# A nanobody against a Mytilus C1q domain-containing protein

The starting design is a 118-residue nanobody (VHH) that sits against several loops and strands of a C1q domain-containing protein from the mussel Mytilus, using all three CDRs and part of its framework. All structures and outcomes here are computed predictions, and none has been tested in the laboratory.

Target sequence: MSGKLCRLIIIYMSVHLSFATLEDLETRMESKFHHLERLLEKQNERIQRQDEEITQLKNDLANNQKSDLHKEREIAILKELLSKLSRQCTRRNSDNNNVAGNNIAETEKYKRLLVGSIVPTEVQSPRTTAFYAYMSHIDASPGKGHTLKFDVIKTNINGGYNPFSGIFTVPVDGVYVFTFSLRLYSGVYGAYEIIKNAEVEGAAIGIIEGSNTQLQVTETIVFSANKGDIVYVRTHPTLTHTGGVWTNEHGRSMFAGWQI

Starting nanobody: EVQLQESGGGLVQAGGSLRLSCAASGSISSISNMGWYRQAPGKQREVVAVINKDGIASYVDSVKGRFTISRDNAKNTVYLQMNSLKPEDTAVYYCNVELSTRGFSFEWGKGTLVTVSS

This is the structural model for those sequences.
Amino acid sequence: MSGKLCRLIIIYMSVHLSFATLEDLETRMESKFHHLERLLEKQNERIQRQDEEITQLKNDLANNQKSDLHKEREIAILKELLSKLSRQCTRRNSDNNNVAGNNIAETEKYKRLLVGSIVPTEVQSPRTTAFYAYMSHIDASPGKGHTLKFDVIKTNINGGYNPFSGIFTVPVDGVYVFTFSLRLYSGVYGAYEIIKNAEVEGAAIGIIEGSNTQLQVTETIVFSANKGDIVYVRTHPTLTHTGGVWTNEHGRSMFAGWQI
Amino acid sequence: EVQLQESGGGLVQAGGSLRLSCAASGSISSISNMGWYRQAPGKQREVVAVINKDGIASYVDSVKGRFTISRDNAKNTVYLQMNSLKPEDTAVYYCNVELSTRGFSFEWGKGTLVTVSS
Repeated sequence: MSGKLCRLIIIYMSVHLSFATLEDLETRMESKFHHLERLLEKQNERIQRQDEEITQLKNDLANNQKSDLHKEREIAILKELLSKLSRQCTRRNSDNNNVAGNNIAETEKYKRLLVGSIVPTEVQSPRTTAFYAYMSHIDASPGKGHTLKFDVIKTNINGGYNPFSGIFTVPVDGVYVFTFSLRLYSGVYGAYEIIKNAEVEGAAIGIIEGSNTQLQVTETIVFSANKGDIVYVRTHPTLTHTGGVWTNEHGRSMFAGWQI
Repeated sequence: EVQLQESGGGLVQAGGSLRLSCAASGSISSISNMGWYRQAPGKQREVVAVINKDGIASYVDSVKGRFTISRDNAKNTVYLQMNSLKPEDTAVYYCNVELSTRGFSFEWGKGTLVTVSS
């Protein structure tokens, strides 16, 4: 009689405990699901903004191409006009060959006035190749022979730098300056190289002992490069590394280059 | 003043799991990078995992796939879920935060011992 009642009480309490545990699990699952939904919405918003930026860049490119074609047509018209006027000046001088001296002076004056009024001395400025990129997050263990990837582009004139590979491909023959700067924290033991194709062109080393110590290590080099040459920053292929490459808004790890 | 409180260390058998927590308190305006470091006897302190303010994590190769770092920005807390623990993971584990306010500083916890028995 009392044993029957005890068993019923134990069963009743066990069922209530099980329901309370299930309710707690459901609440935690719903909270995680809601969190994931917010993360997905945030990512969709980022994708939307990126799509809008891509569209704007495509429109800007198309407008620049139309403007370039218009300028090319204008240049062609001006060249034809200049040629025609030059031929007219040549015929006029030929017809007046019997008049000593003054014909040449007048022709040169007319040519100088025409050039100054129609085709300015500064017809165009050459476009300079340049890039600058930095890391958005820490690379805690880059490994041996690892190409460092500077994923945030701030400057990429002529499009030589690829943020997904970390590789700059030289778009135009010339003399280039390259520089990298790496923020390193206590406990780092690492060697870093800047590579052109297969050749080491520069190196930096960071050996940082103690606690609460950080340094920015920098290597800057200048060399002649040909179109198609690849330039990148890597960890040394055979030396053991410890620690990683640090970055944030207070000290960015970066890679940059520009044509002289 | 910023204070870091670590918890969750202890003794565990190889193959087991532990979850470390580190809560930052005091006069905090913002935290940038957060991370976990470890120091085994006779070795230098090494990075284990780091996470930026946007939740992007990076790991040392010896713990990839086994450890997971996460953070709760509302609680100013960083976590390290350690699975498939090995005797080589035995160390004192330290929490570290980078403050992103004026007067740049790194703050370290006092450490929590993790012992993995074979």

Residues are numbered sequentially along each chain, not by an antibody scheme. The binder's CDR2 lies along the target loop from Ser136 to Ser141, while CDR1 reaches the target's Ile138, Thr247 and Asn248. In CDR3, Glu98 forms a salt bridge with the target's Arg183. The binder's Tyr37, Val50, Phe106 and Trp108 cover an aromatic patch formed by the target's Tyr185 and Trp246.

## The three CDR loops

What happens when S32D and F104T are made together? The binder's Ser32, in CDR1, hydrogen-bonds to the target's Asn248, while Phe104, in CDR3, only grazes the target's Arg183, Gln214 and His250. The candidate ranks higher and becomes the running best, carrying both changes forward. Asp32 keeps the bond to Asn248 and also packs against it. Thr104 hydrogen-bonds to Arg183 and Gln214 and rests on His250. A small hydroxyl side chain plausibly suits this polar patch better than a phenyl ring, though neither change can be credited alone.

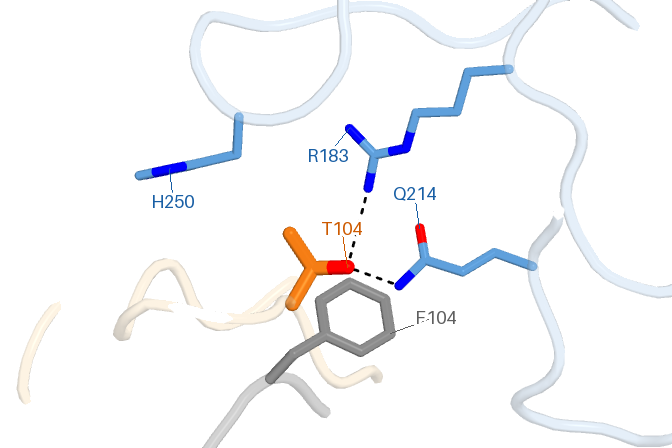
F104T beside the target's Arg183, Gln214 and His250, with the old binder laid onto the new pose and the old side chain gray, the new one orange and target residues blue. Dashes in these pictures mark polar contacts in a single prediction; the text counts only contacts that most of the models share.

How does Y59E fare in CDR2? The binder's Tyr59 makes only glancing contact with the target's Ala140 and Ser141. The change is predicted to be neutral and is not kept. Glu59 just brushes Ala140, and the binder's Val60 now packs there, while hydrogen bonds from Ser58 to the target's Ile138 backbone and from Thr104 to Arg183 drop out. Position 59 seems too peripheral to matter much.

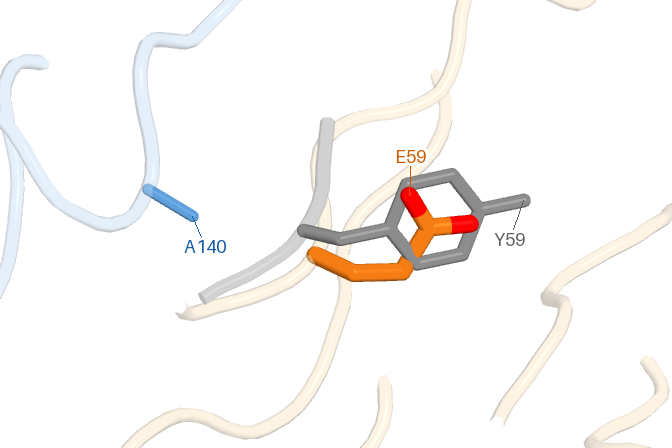
Y59E near the target's Ala140.

What does T104Y do? The binder's Thr104 hydrogen-bonds to the target's Arg183 and Gln214 and packs against His250. This candidate ranks lower, so threonine stays. Tyr104 still touches His250 but makes neither bond, probably because its hydroxyl sits at the far end of a bulky ring, poorly placed for those partners.

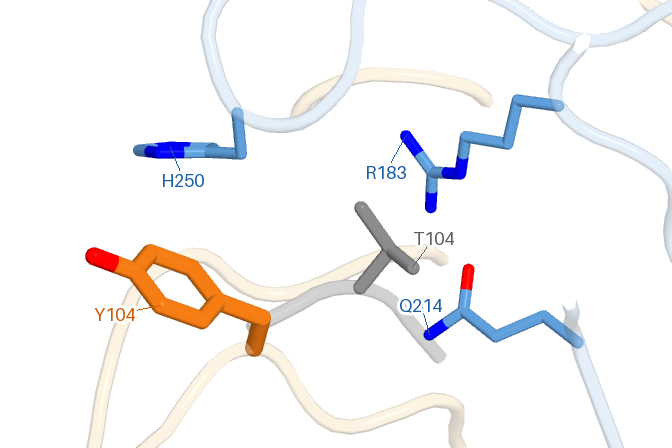
T104Y among the target's Arg183, Gln214 and His250.

And if N33Y accompanies T104Y? In CDR1, Asn33 packs against the target's Ile138, and Thr104 has the polar contacts just described. The pair is predicted to be severely harmful and is dropped. The binder no longer settles into a reliable pose, so no new contacts can be read. Since T104Y alone costs less, the large ring at position 33 probably adds to the damage.

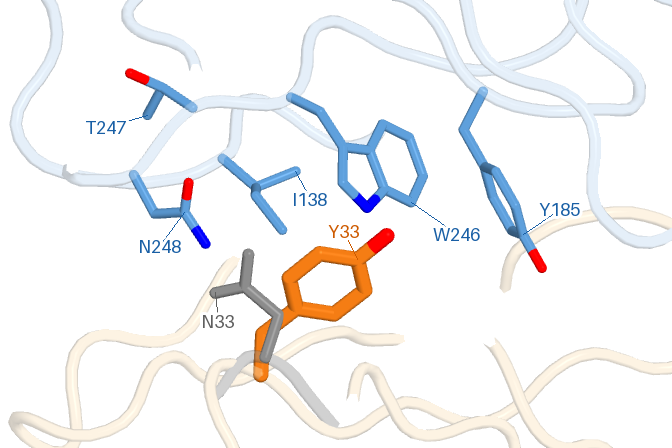
N33Y, with the variant laid onto the earlier design's pose, near the target's Ile138, Tyr185, Trp246, Thr247 and Asn248.

What about N33Q on its own? It lengthens the binder side chain lying against the target's Ile138 by one methylene while keeping the amide. The candidate ranks far lower, with no dependable placement on the target. Together with the tyrosine result, this suggests that position 33 has little room for anything larger than asparagine.

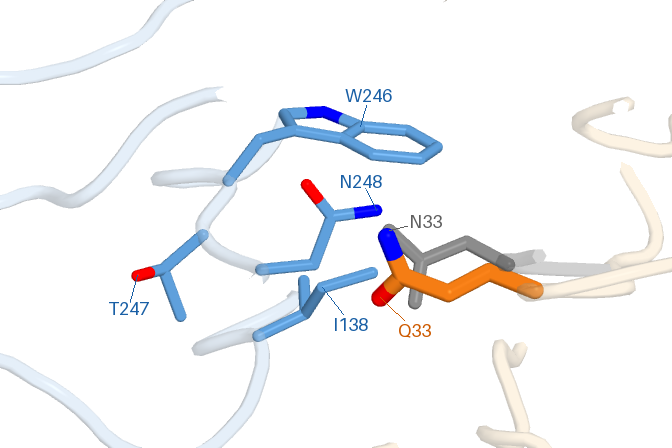
N33Q near the target's Ile138, Trp246, Thr247 and Asn248.

## CDR2 and the CDR1 contact with the target's Asn248

How does S58N affect the design? The binder's Ser58, in CDR2, hydrogen-bonds to the target's backbone at Ile138 and Ala140. The change is predicted to be deleterious and is left behind. Asn58 packs against Ile138, Asp139 and Ala140 but keeps only the bond to Ala140. The added contact apparently does not make up for serine's close fit to the backbone.

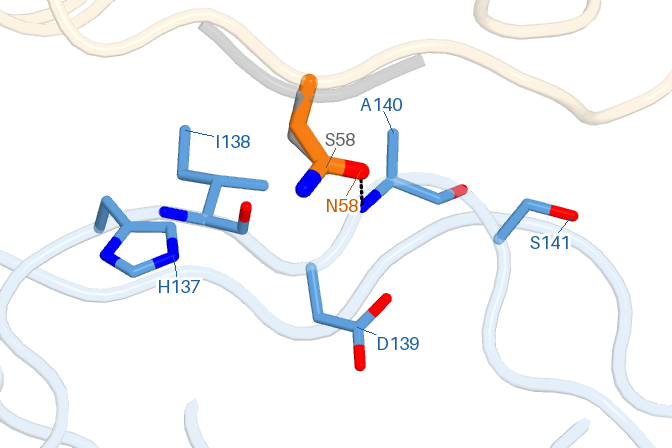
S58N along the target loop from His137 to Ser141.

What follows from removing a charge with D32N? The binder's Asp32 both hydrogen-bonds to and packs against the target's Asn248. The swap is predicted to be harmless but no better, so aspartate remains. Asn32 preserves these contacts and adds a hydrogen bond to the target's Glu249. Elsewhere, the binder's Ser100 gains packing on His250, while Tyr37 loses it on Trp246. A short polar side chain seems to matter more here than a negative charge.

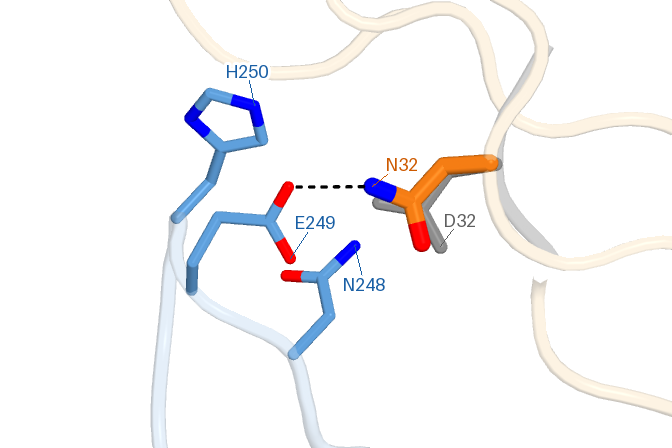
D32N beside the target's Asn248, Glu249 and His250.

Where does combining S58A with Y59E lead? Ser58 bonds to the target's backbone at Ile138 and Ala140, whereas Tyr59 hardly meets Ala140 and Ser141. The candidate ranks much lower and is discarded, its pose too uncertain to interpret. Because Y59E alone is neutral, the missing serine hydroxyl is the likelier cause, although S58A is not tested separately.

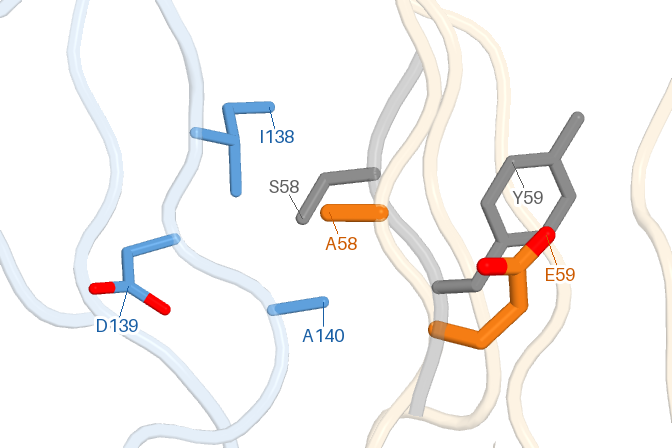
S58A and Y59E near the target's Ile138, Asp139 and Ala140.

What is the effect of V50F? The binder's Val50, in CDR2, packs against the target's Ile138 and Trp246. The change is predicted to be beneficial, and this candidate becomes the running best. Phe50 touches the same two residues, and the pose shifts. The binder's Tyr37 gains a hydrogen bond to the target's Ser186 backbone, the backbone of Asp61 bonds to Ser141, and Trp108 packs on Ser211, while Thr104 loses its bond to Arg183. The larger ring probably covers this hydrophobic surface more fully, though the shift may also contribute.

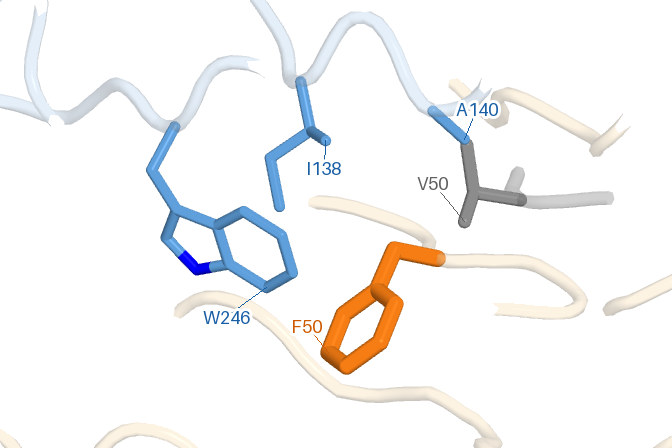
V50F beside the target's Ile138, Ala140 and Trp246.

How do D32A and S58M fare together? The binder's Asp32 bonds to and packs on the target's Asn248, and Ser58 bonds to the backbone of Ile138 and Ala140 while resting against the latter. The combination is predicted to be strongly deleterious, so Asp32 and Ser58 stay. No convincing pose emerges. Both changes remove side-chain hydrogen-bonding groups and methionine adds bulk, but the blame cannot be divided between them.

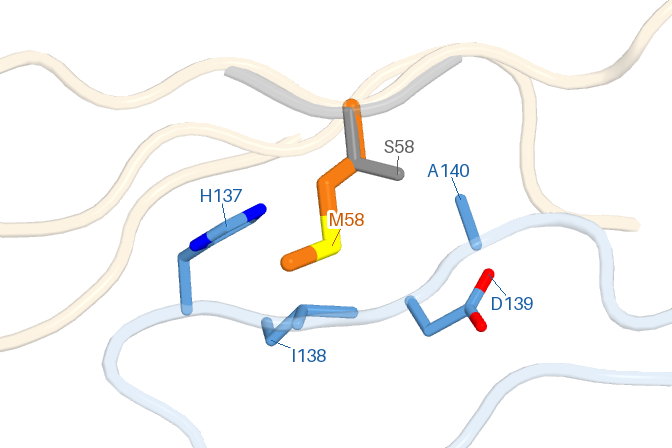
S58M, with the variant laid onto the earlier design's pose, near the target's His137, Ile138, Asp139 and Ala140.

## CDR3 and the surrounding contacts

What comes of S100D in CDR3? The binder's Ser100 hydrogen-bonds to the target's His250 and packs against it. The candidate ranks lower and is set aside. Asp100 keeps both contacts but brings a negative charge close to the target's Glu249, and repulsion is the likely cost. Thr104 also regains its bond to Arg183, while Tyr37 loses its bond to the Ser186 backbone.

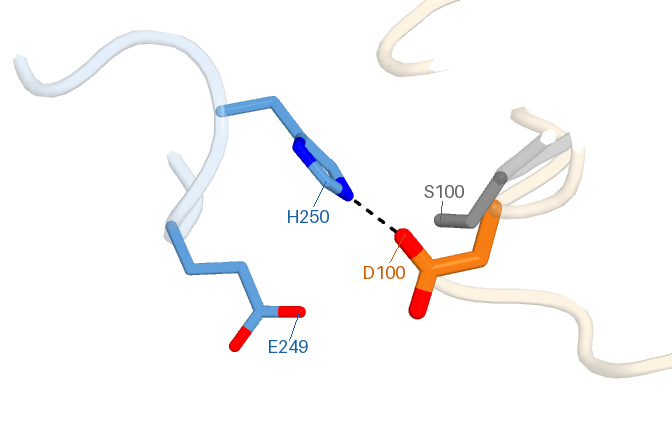
S100D beside the target's Glu249 and His250.

How does Y59E behave with Phe50 in place? The binder's Tyr59 still only skims the target's Ala140 and Ser141. The candidate ranks about level with the running best, which is retained. Glu59 touches the same residues just as lightly, and the binder's Val60 again picks up packing on Ala140. As before, the interface appears to depend little on this side chain.

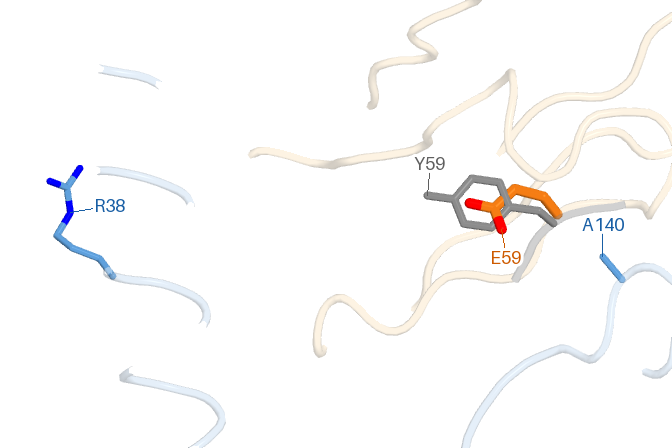
Y59E with the target's Arg38 and Ala140.

What does D32P do in CDR1? The binder's Asp32 lies against the target's Asn248 and hydrogen-bonds to it. The change is predicted to be very harmful and is not adopted. With no trustworthy pose to inspect, the cause can only be inferred: proline lacks a polar side chain and restricts the backbone, which may distort the loop.

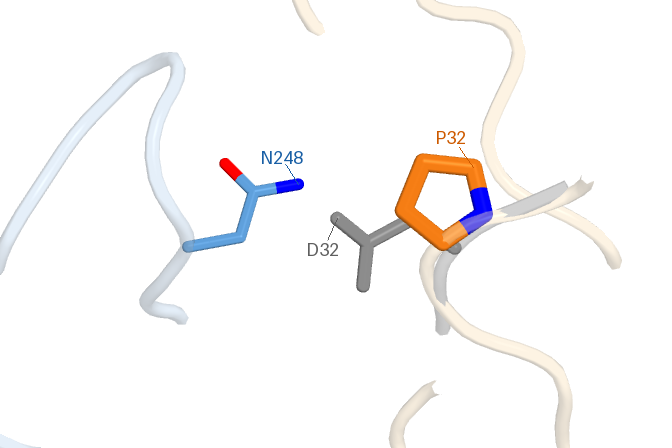
D32P, with the variant laid onto the earlier design's pose, near the target's Asn248.

What happens with F106V? The binder's Phe106, in CDR3, packs against the target's Tyr185 and Trp246. The change is predicted to be helpful and is carried into a new running best. Val106 keeps both contacts, and its backbone hydrogen-bonds to the target's Asn212. The binder's Phe50 gains packing on Ala140 and Asn52 on His137, while Tyr37 loses its contacts with Tyr185, Ser186 and Trp246. The smaller side chain may let CDR3 settle closer while remaining hydrophobic.

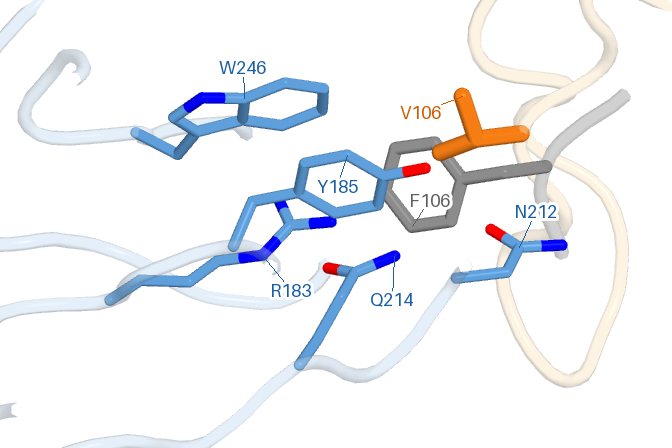
F106V among the target's Arg183, Tyr185, Asn212, Gln214 and Trp246.

## The resulting interface

The best design overall carries S32D, V50F, F104T and F106V. It ranks far higher than the starting design, and its interface is predicted with confidence.

Final nanobody: EVQLQESGGGLVQAGGSLRLSCAASGSISSIDNMGWYRQAPGKQREVVAFINKDGIASYVDSVKGRFTISRDNAKNTVYLQMNSLKPEDTAVYYCNVELSTRGTSVEWGKGTLVTVSS

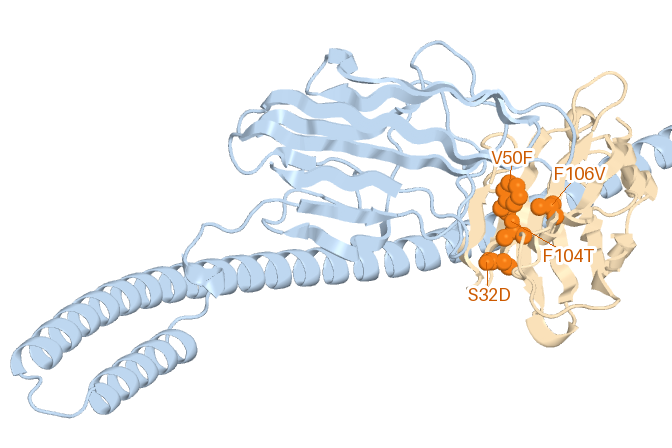
The whole final complex, with the target pale blue, the binder pale orange and the side chains that differ from the start as orange spheres.

What does this target want from a binder? The predictions favor a hydrophobic center, with an aromatic ring at binder position 50 against the target's Ile138 and Trp246, and a compact valine at 106 against Tyr185 and Trp246. Around it they favor short polar residues: aspartate or asparagine at 32 for Asn248, asparagine at 33 beside Ile138, serine at 58 for the backbone of Ile138 and Ala140, and threonine at 104 near Gln214 and His250. The final model also has salt bridges from the binder's Glu98 to Arg183 and Lys53 to Glu249, and Trp108 against Tyr185, though no candidate tests these positions.

Position 59 accepts tyrosine or glutamate about equally. The predictions disfavor larger side chains at 33 and 58, loss of the hydroxyl at 58, proline at 32, tyrosine at 104, and a negative charge at 100 next to the target's Glu249.